The target is a pentapeptide repeat-containing protein from Streptomyces filipinensis, possibly a single domain of it: MRIGGVLALEQVVQDAPEQATHAAQVLGHFVRDRAPPRPGYAPDGEPTPTDTSLPTIPEADVQVALTSLTRPKSRAHVDQSEMLSFATLYLAGARLFGADLTRADLSWANLTDVPGLTPEQVRSARINAETVLPPNIRTAVGLSTT

The starting binder is an antibody Fv: VH: DVQLQESGPSLVKPSQTLSLTCSVTGDSIDSGYWSWIRKFPGNRLEYMGYVAYGDDKLYNPSLKSRISITRDTSKNQYYLDLNSVTTEDTATYYCANEYLDYWGQGTLVTVSA VL: DIVLTQSPATLSVTPGNSVSLSCRASQSLWLYLHWYQQKSHESPRLLIKYRNKKASGIPSRFRGRGRGTRFRLSINSVETEDFGMYFCQQDKLFLVTFGGGTKLEIK

Here is the predicted structure of the unmutated complex.
Amino acid sequence: MRIGGVLALEQVVQDAPEQATHAAQVLGHFVRDRAPPRPGYAPDGEPTPTDTSLPTIPEADVQVALTSLTRPKSRAHVDQSEMLSFATLYLAGARLFGADLTRADLSWANLTDVPGLTPEQVRSARINAETVLPPNIRTAVGLSTT
Amino acid sequence: DVQLQESGPSLVKPSQTLSLTCSVTGDSIDSGYWSWIRKFPGNRLEYMGYVAYGDDKLYNPSLKSRISITRDTSKNQYYLDLNSVTTEDTATYYCANEYLDYWGQGTLVTVSA
Amino acid sequence: DIVLTQSPATLSVTPGNSVSLSCRASQSLWLYLHWYQQKSHESPRLLIKYRNKKASGIPSRFRGRGRGTRFRLSINSVETEDFGMYFCQQDKLFLVTFGGGTKLEIK
């Protein structure tokens, strides 16, 4: 992470709660711009990263943004109609302990090796058959293993 | 594959409550988002709202004083209640999963005296 | 609310020809634009999800594209089974909205 460059949603909630939705939108764009796309899921005609460019854990600035976006107390101030979009992103190894994934879109996202991910977190989110989850979590939420 | 089936009355009188049931097989409604959509005469589609995990709900603001979407996970069913209906609520009502890729067959509800 | 404007309202085509349907959004959607087909007496059928990904079982003659606020559905070499209504739909917000539809009919 670039030190001092990532806006903390919890600080916005404390200082100007009416701006929480906008701050969450800015942080969400930051994550989408900086996290790698899952291989094969680039926009029309754009290249995808190779396996050799994919991190085993998110870059520090991405991780700080993920943590800030998903903090339960902060999310209570974001407009309920706003979706937290992580669709098609490669987020292997992300730390999501205690994260509120309600109204998050994980369609086609890769969450390989996310430590401590719970079935309850995933049930609260949007997933599809292409979402990559730790095997025990995939089984617990009823997605096919075949 | 997920299957959804709407059931309920096809005729409702003005000022009454329209109540529909969606029965779901092939997936558990405990997780994900479960939606109601309606199609008016003239082919206009309107998203009505959802119910989700932990009874999280979202209602279309144009309906929020009249609409209730609830669920019974033990029956794998979810429900639409629309209060104080008028003839303008005549539509085909659909239930659908969160990606709107599995829809029920639809049920026409006519509101008339 | 995010408003979706579809054009044209009706499109007449001879089978075998190609067509392109337009959907314009009141704000940028990125990939959160989807396309549906609805034939008479049927439920809507998802054709294209997330701007350009074909849904399961959808023929290759259907293609979605777009960027920002402007999206198109192309149907190469229209077949007789393709006639019906086409809707765009956004879920950038959880308050889903649909376009007004384009009727594809035989010329």

The site is mostly loops, with some helical residues. VH faces target Q80, R103, R123 and S124, VL reaches Y41, S81 to S85 and W108, and both chains meet R126. Numbering is sequential along each chain, and residues without a VH or VL label belong to the target. All structures and outcomes are model predictions, so experiments could tell a different story. Each round is compared with the reference, the best design up to that point.

Round 1. Before VH D56Q + VL R51Y goes on the order sheet, does it hurt binding?

Prediction: Yes, binding suffers, and the starting design remains the reference. VH D56, in CDR-H2, forms a salt bridge with target R103 and a hydrogen bond with Q80, while VL R51, in CDR-L2, only grazes P43 and D44. Glutamine can hydrogen bond but has no charge to pair with arginine. That is a plausible cost, though the variant cannot be placed reliably enough to check.

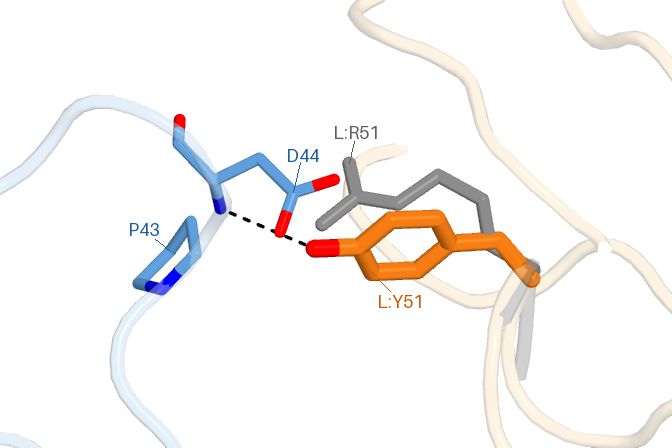
VL R51Y near P43 and D44, with the old side chain gray, the new one orange and target residues blue. In every panel, a dashed line is a polar contact in that particular model; a bond that most other predictions lack is treated as absent in the text.

Round 2. If we introduce VL Y50Q + VL F94Y, should we expect the binder to improve?

Prediction: No, expect a decline, so neither is kept. VL Y50, in CDR-L2, hydrogen bonds to target D105, S107 and R126 and rests against W108. VL F94, in CDR-L3, lies against S81, M83 and R103. Glutamine gives up an aromatic face, and tyrosine adds a hydroxyl that needs a partner. Either could matter, and the variant's position is uncertain.

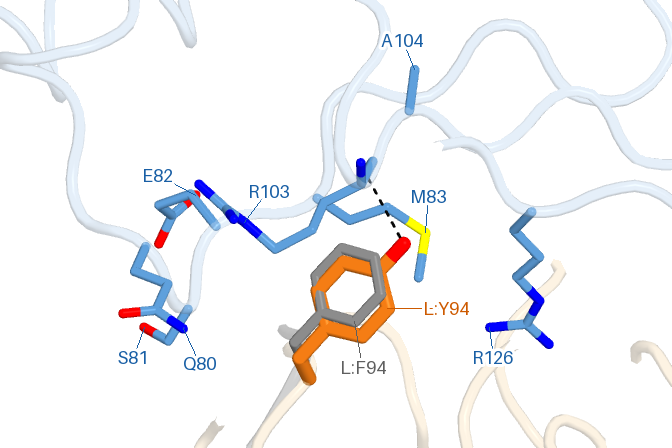
VL F94Y among target S81, M83, R103 and R126.

Round 3. Claim: VH D56I + VL K49I and the reference bind about equally. True or false?

Prediction: False; the variant binds worse and is dropped. Isoleucine can make neither of VH D56's polar links, and it is shorter than the framework residue VL K49, which leans on target W108. No dependable complex emerges, but another decline on neutralizing VH D56 suggests that its charge is useful beside R103.

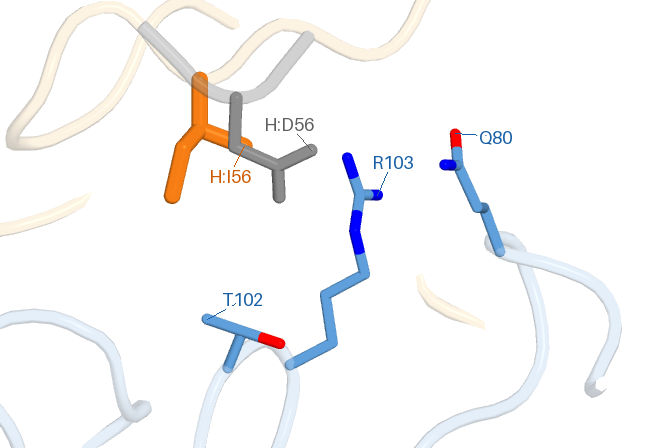
VH D56I beside target Q80 and R103.

Round 4. Would ordering VH S31G + VH Y33W mean giving up some binding?

Prediction: Yes, binding weakens, and the reference stands. In CDR-H1, VH S31 touches target R123, and VH Y33 hydrogen bonds to the backbone of R103 and S124. Glycine removes a side chain and adds flexibility, while tryptophan may be too bulky for the tyrosine's space. With the binding geometry unresolved, both explanations are guesses.

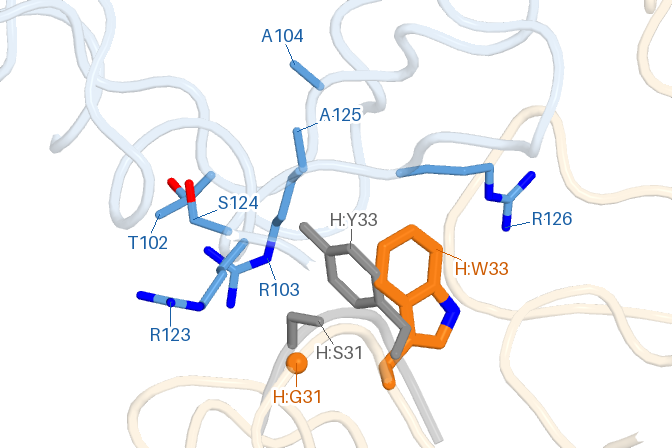
VH S31G + VH Y33W near target R103, R123 and S124.

Round 5. Should we expect a better binder from VH Y33F + VL L31M?

Prediction: Yes, improvement is expected, and this becomes the reference. Without the hydroxyl, VH F33 trades its hydrogen bonds for packing against target A125 and R126. In CDR-L1, VL L31 only brushes T88, whereas the longer, flexible methionine reaches P43 and W108. VL D91 gains a backbone hydrogen bond with R126, while VH E98 and VH Y99 stop packing there and VH D56 lets go of Q80. Better nonpolar fit may outweigh these losses, though the credit cannot be divided.

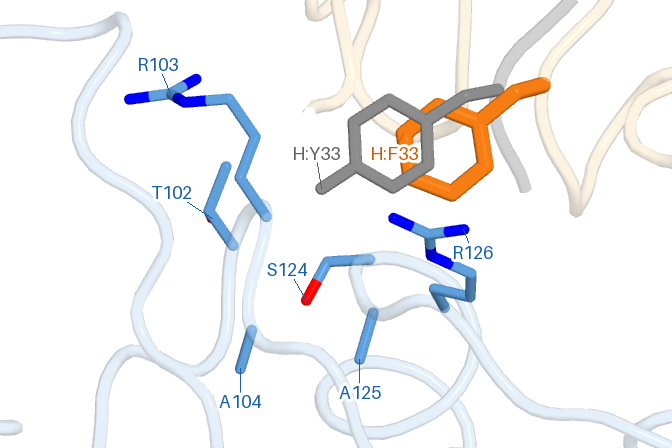
VH Y33F beside target R103, S124, A125 and R126.

Round 6. True or false: VH Y50P + VL D91G leaves binding about where it is?

Prediction: False; the variant binds far worse and is discarded. VH Y50, in CDR-H2, hardly meets target R103, but proline could distort the strand supporting that loop. Glycine at VL 91, in CDR-L3, removes an acid next to R126 and may loosen the backbone that bonds to it. The model finds no convincing arrangement to distinguish these causes.

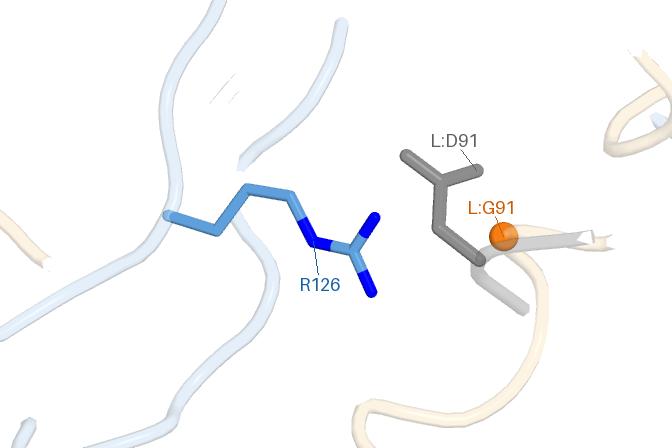
VL D91G near target R126, with the variant laid onto the earlier design's pose.

Round 7. Before we order VH S31N + VL L93K, is there a binding penalty?

Prediction: No, the pair helps, and both mutations carry forward. VH N31's amide hydrogen bonds to target R123, which serine merely touched. In CDR-L3, VL L93 skims M83 and R126, while lysine forms a salt bridge with E82. VH Y99 regains R126 and VL Y32 engages M83 and S85, although VL D91 loses its backbone bond. Matching polar side chains to charged neighbours plausibly contributes.

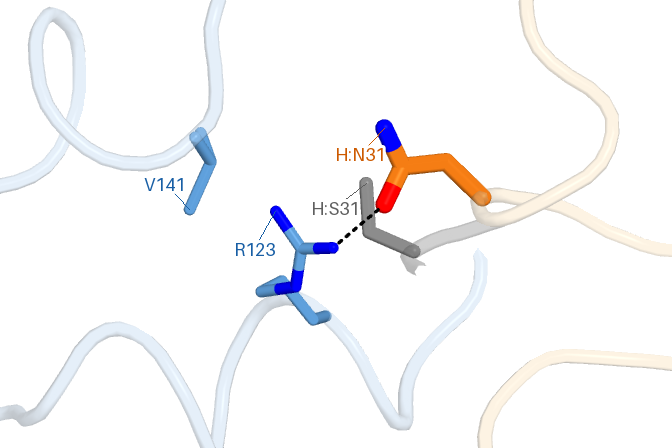
VH S31N next to target R123.

Round 8. If we add VL K53R + VL F94W, should binding improve?

Prediction: Yes, expect a gain, making this the new reference. In CDR-L2, VL K53 contacts target W108, and arginine, whose flat charged end suits aromatic rings, also reaches Y41. VL W94 keeps the phenylalanine's contacts, extends to R126 and hydrogen bonds to the R103 backbone, as its ring NH allows. Neighbouring VL L95 gains a backbone hydrogen bond with S81. Both mutations appear to extend an existing fit.

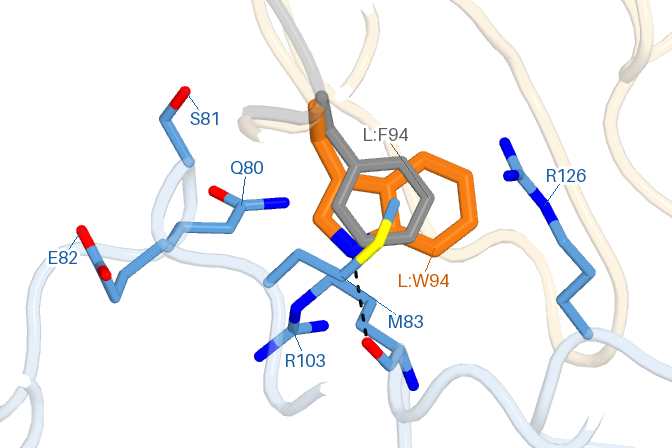
VL F94W among target S81, M83, R103 and R126.

Round 9. Claim: VH F33Y + VL D91I binds about as well as the reference. True or false?

Prediction: False; it binds much worse and is rejected. In the reference, VH F33 sits against target R103, A125 and R126, and VL D91 forms a salt bridge with R126. The mutations restore a hydroxyl and replace the acid with a hydrocarbon. The resulting complex is uncertain, but this steep drop and round 6's both fit a need for negative charge beside R126.

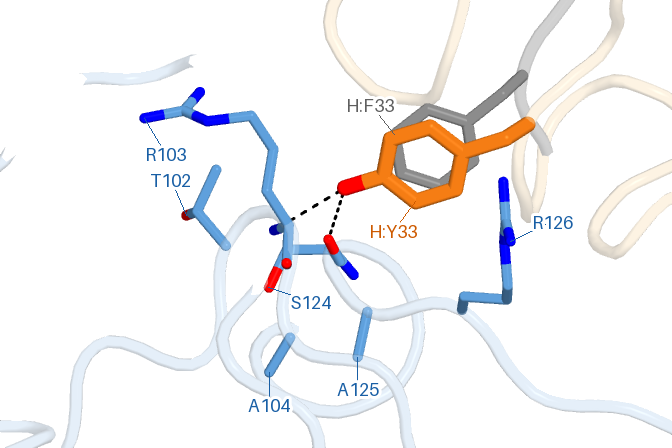
VH F33Y near target R103, A125 and R126.

Round 10. Does putting VH L58Q + VL K92R on the order sheet hurt binding?

Prediction: Yes, binding suffers badly, so the reference holds. VH L58, in CDR-H2, packs against target Q80 and S81. Glutamine hydrogen bonds to Q80 instead, but VH D56 and VH K57 lose their bonds to it, and VL W94 loses M83. Position VL 92, in CDR-L3, stays peripheral with either side chain. The new bond seems a poor exchange for the network around it.

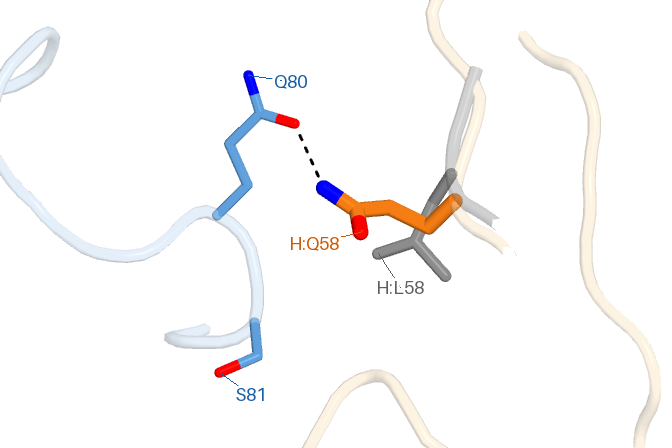
VH L58Q beside target Q80 and S81.

Round 11. Would we expect VH Y99H + VL W30D to improve the binder?

Prediction: No, expect no meaningful change, and the reference is retained. In CDR-H3, VH H99 preserves the tyrosine's packing on target R126 and its hydrogen bond to the I127 backbone. In CDR-L1, VL W30 covers H29, R32 and S85, whereas aspartate only grazes R32, forming no salt bridge. VH E98 gains a bond to the I127 backbone as VH D56 loses its bond to Q80. Gains and losses may cancel.

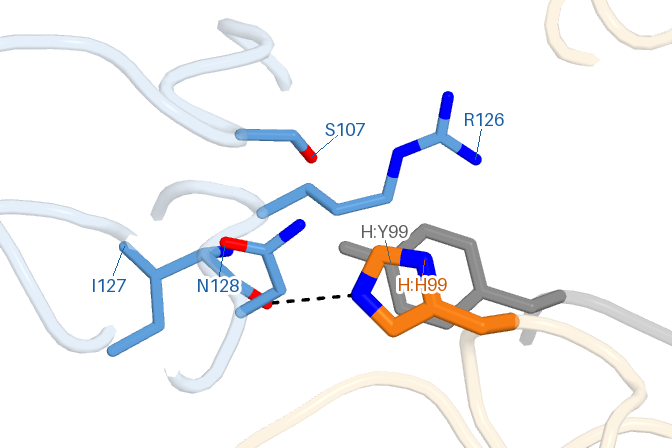
VH Y99H near target R126 and I127.

Round 12. True or false: VH Y50S + VL W94E is about even with the reference?

Prediction: False; binding is far weaker, and neither is adopted. Glutamate might look suited to target R103 and R126, but it cannot replace VL W94's broad surface or donate its hydrogen bond. VH Y50 makes little contact, yet shrinking it could remove support within the antibody. No trustworthy pose is available to separate the effects.

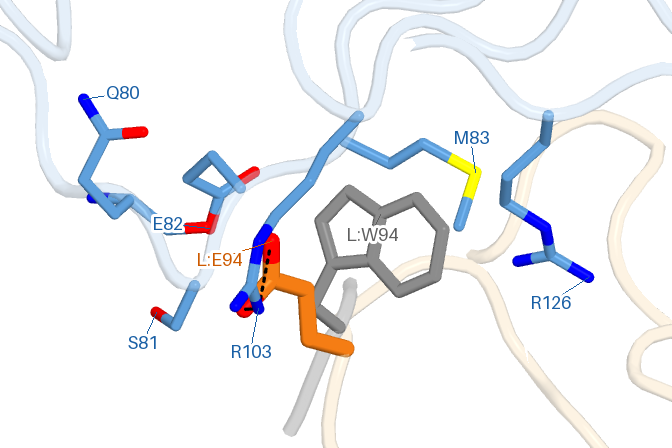
VL W94E among target S81, M83, R103 and R126.

Round 13. Before VH E98S + VL W30D is ordered, should we worry about binding?

Prediction: Yes, binding declines, and the pair is set aside. VH S98, in CDR-H3, still touches target R126 but lacks glutamate's charge, and VL D30 again gives up the tryptophan's packing. VL K49 and VL Y50 gain contacts, while VH D56, K57 and L58 all lose their hold on Q80. Since VL W30D is tolerated in round 11, suspicion falls on VH E98S, unless VH Y99H compensates there.

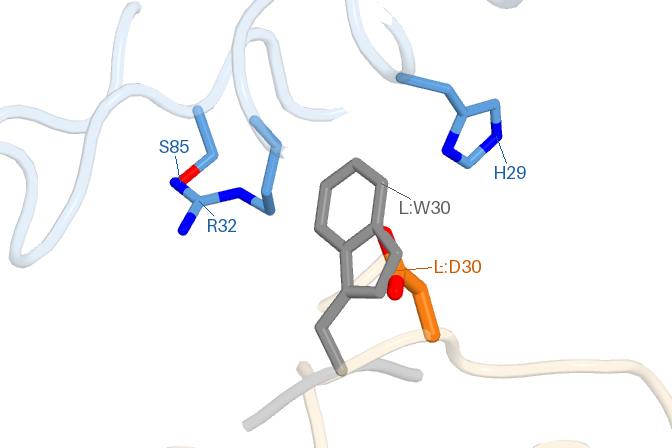
VL W30D near target H29, R32 and S85.

Round 14. If we introduce VH F33Y + VL K93V, should the binder improve?

Prediction: No, expect a decline, leaving the reference unchanged. VH Y33 recovers its hydrogen bonds to the backbone of target R103 and S124 but gives up packing on A125 and R126. VL K93 contacts its neighbours only lightly in this reference, and valine stays marginal while removing a positive charge near E82. Read with rounds 5 and 9, this suggests a preference for phenylalanine at VH 33, though that mutation is never tested alone.

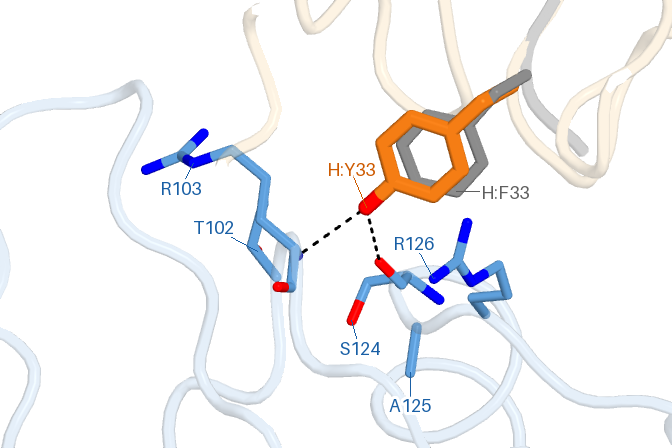
VH F33Y beside target R103, S124, A125 and R126.

The best design overall comes from round 8 and carries VH S31N + VH Y33F + VL L31M + VL K53R + VL L93K + VL F94W. It is predicted to bind far better than the start, with moderate confidence in the modelled interface.

Its sequence is: VH: DVQLQESGPSLVKPSQTLSLTCSVTGDSIDNGFWSWIRKFPGNRLEYMGYVAYGDDKLYNPSLKSRISITRDTSKNQYYLDLNSVTTEDTATYYCANEYLDYWGQGTLVTVSA VL: DIVLTQSPATLSVTPGNSVSLSCRASQSLWMYLHWYQQKSHESPRLLIKYRNRKASGIPSRFRGRGRGTRFRLSINSVETEDFGMYFCQQDKKWLVTFGGGTKLEIK

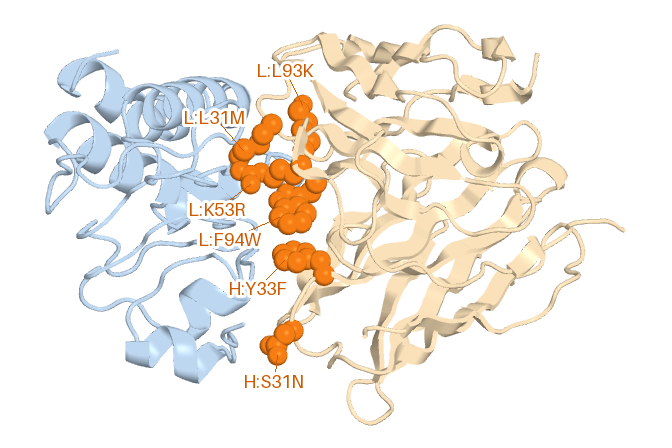
The final complex, with the target pale blue, the binder pale orange and side chains that differ from the start as orange spheres.

What does this target want from a binder? Because the mutations come in pairs, preferences at single positions are inferences. The predictions favor surrounding target R103 and R126 with both rings and acids: phenylalanine at VH 33 and tryptophan at VL 94 for packing, and aspartates at VH 56 and VL 91 for salt bridges. Nearby, they support keeping glutamate at VH 98 and a ring at VH 99, where histidine appears tolerated.

They also favor leucine at VH 58 against target Q80 and S81, arginine at VL 53 against Y41 and W108, tyrosine at VL 50 beside W108, and methionine at VL 31, which ends up against A87 and T88. Asparagine at VH 31 and lysine at VL 93 are less certain, since their new bonds do not persist in the final model.

The predictions argue against removing the acids near the target's arginines, putting a charge at VL 94, replacing VH Y50 with proline or serine, or trading established packing for a hydrogen bond.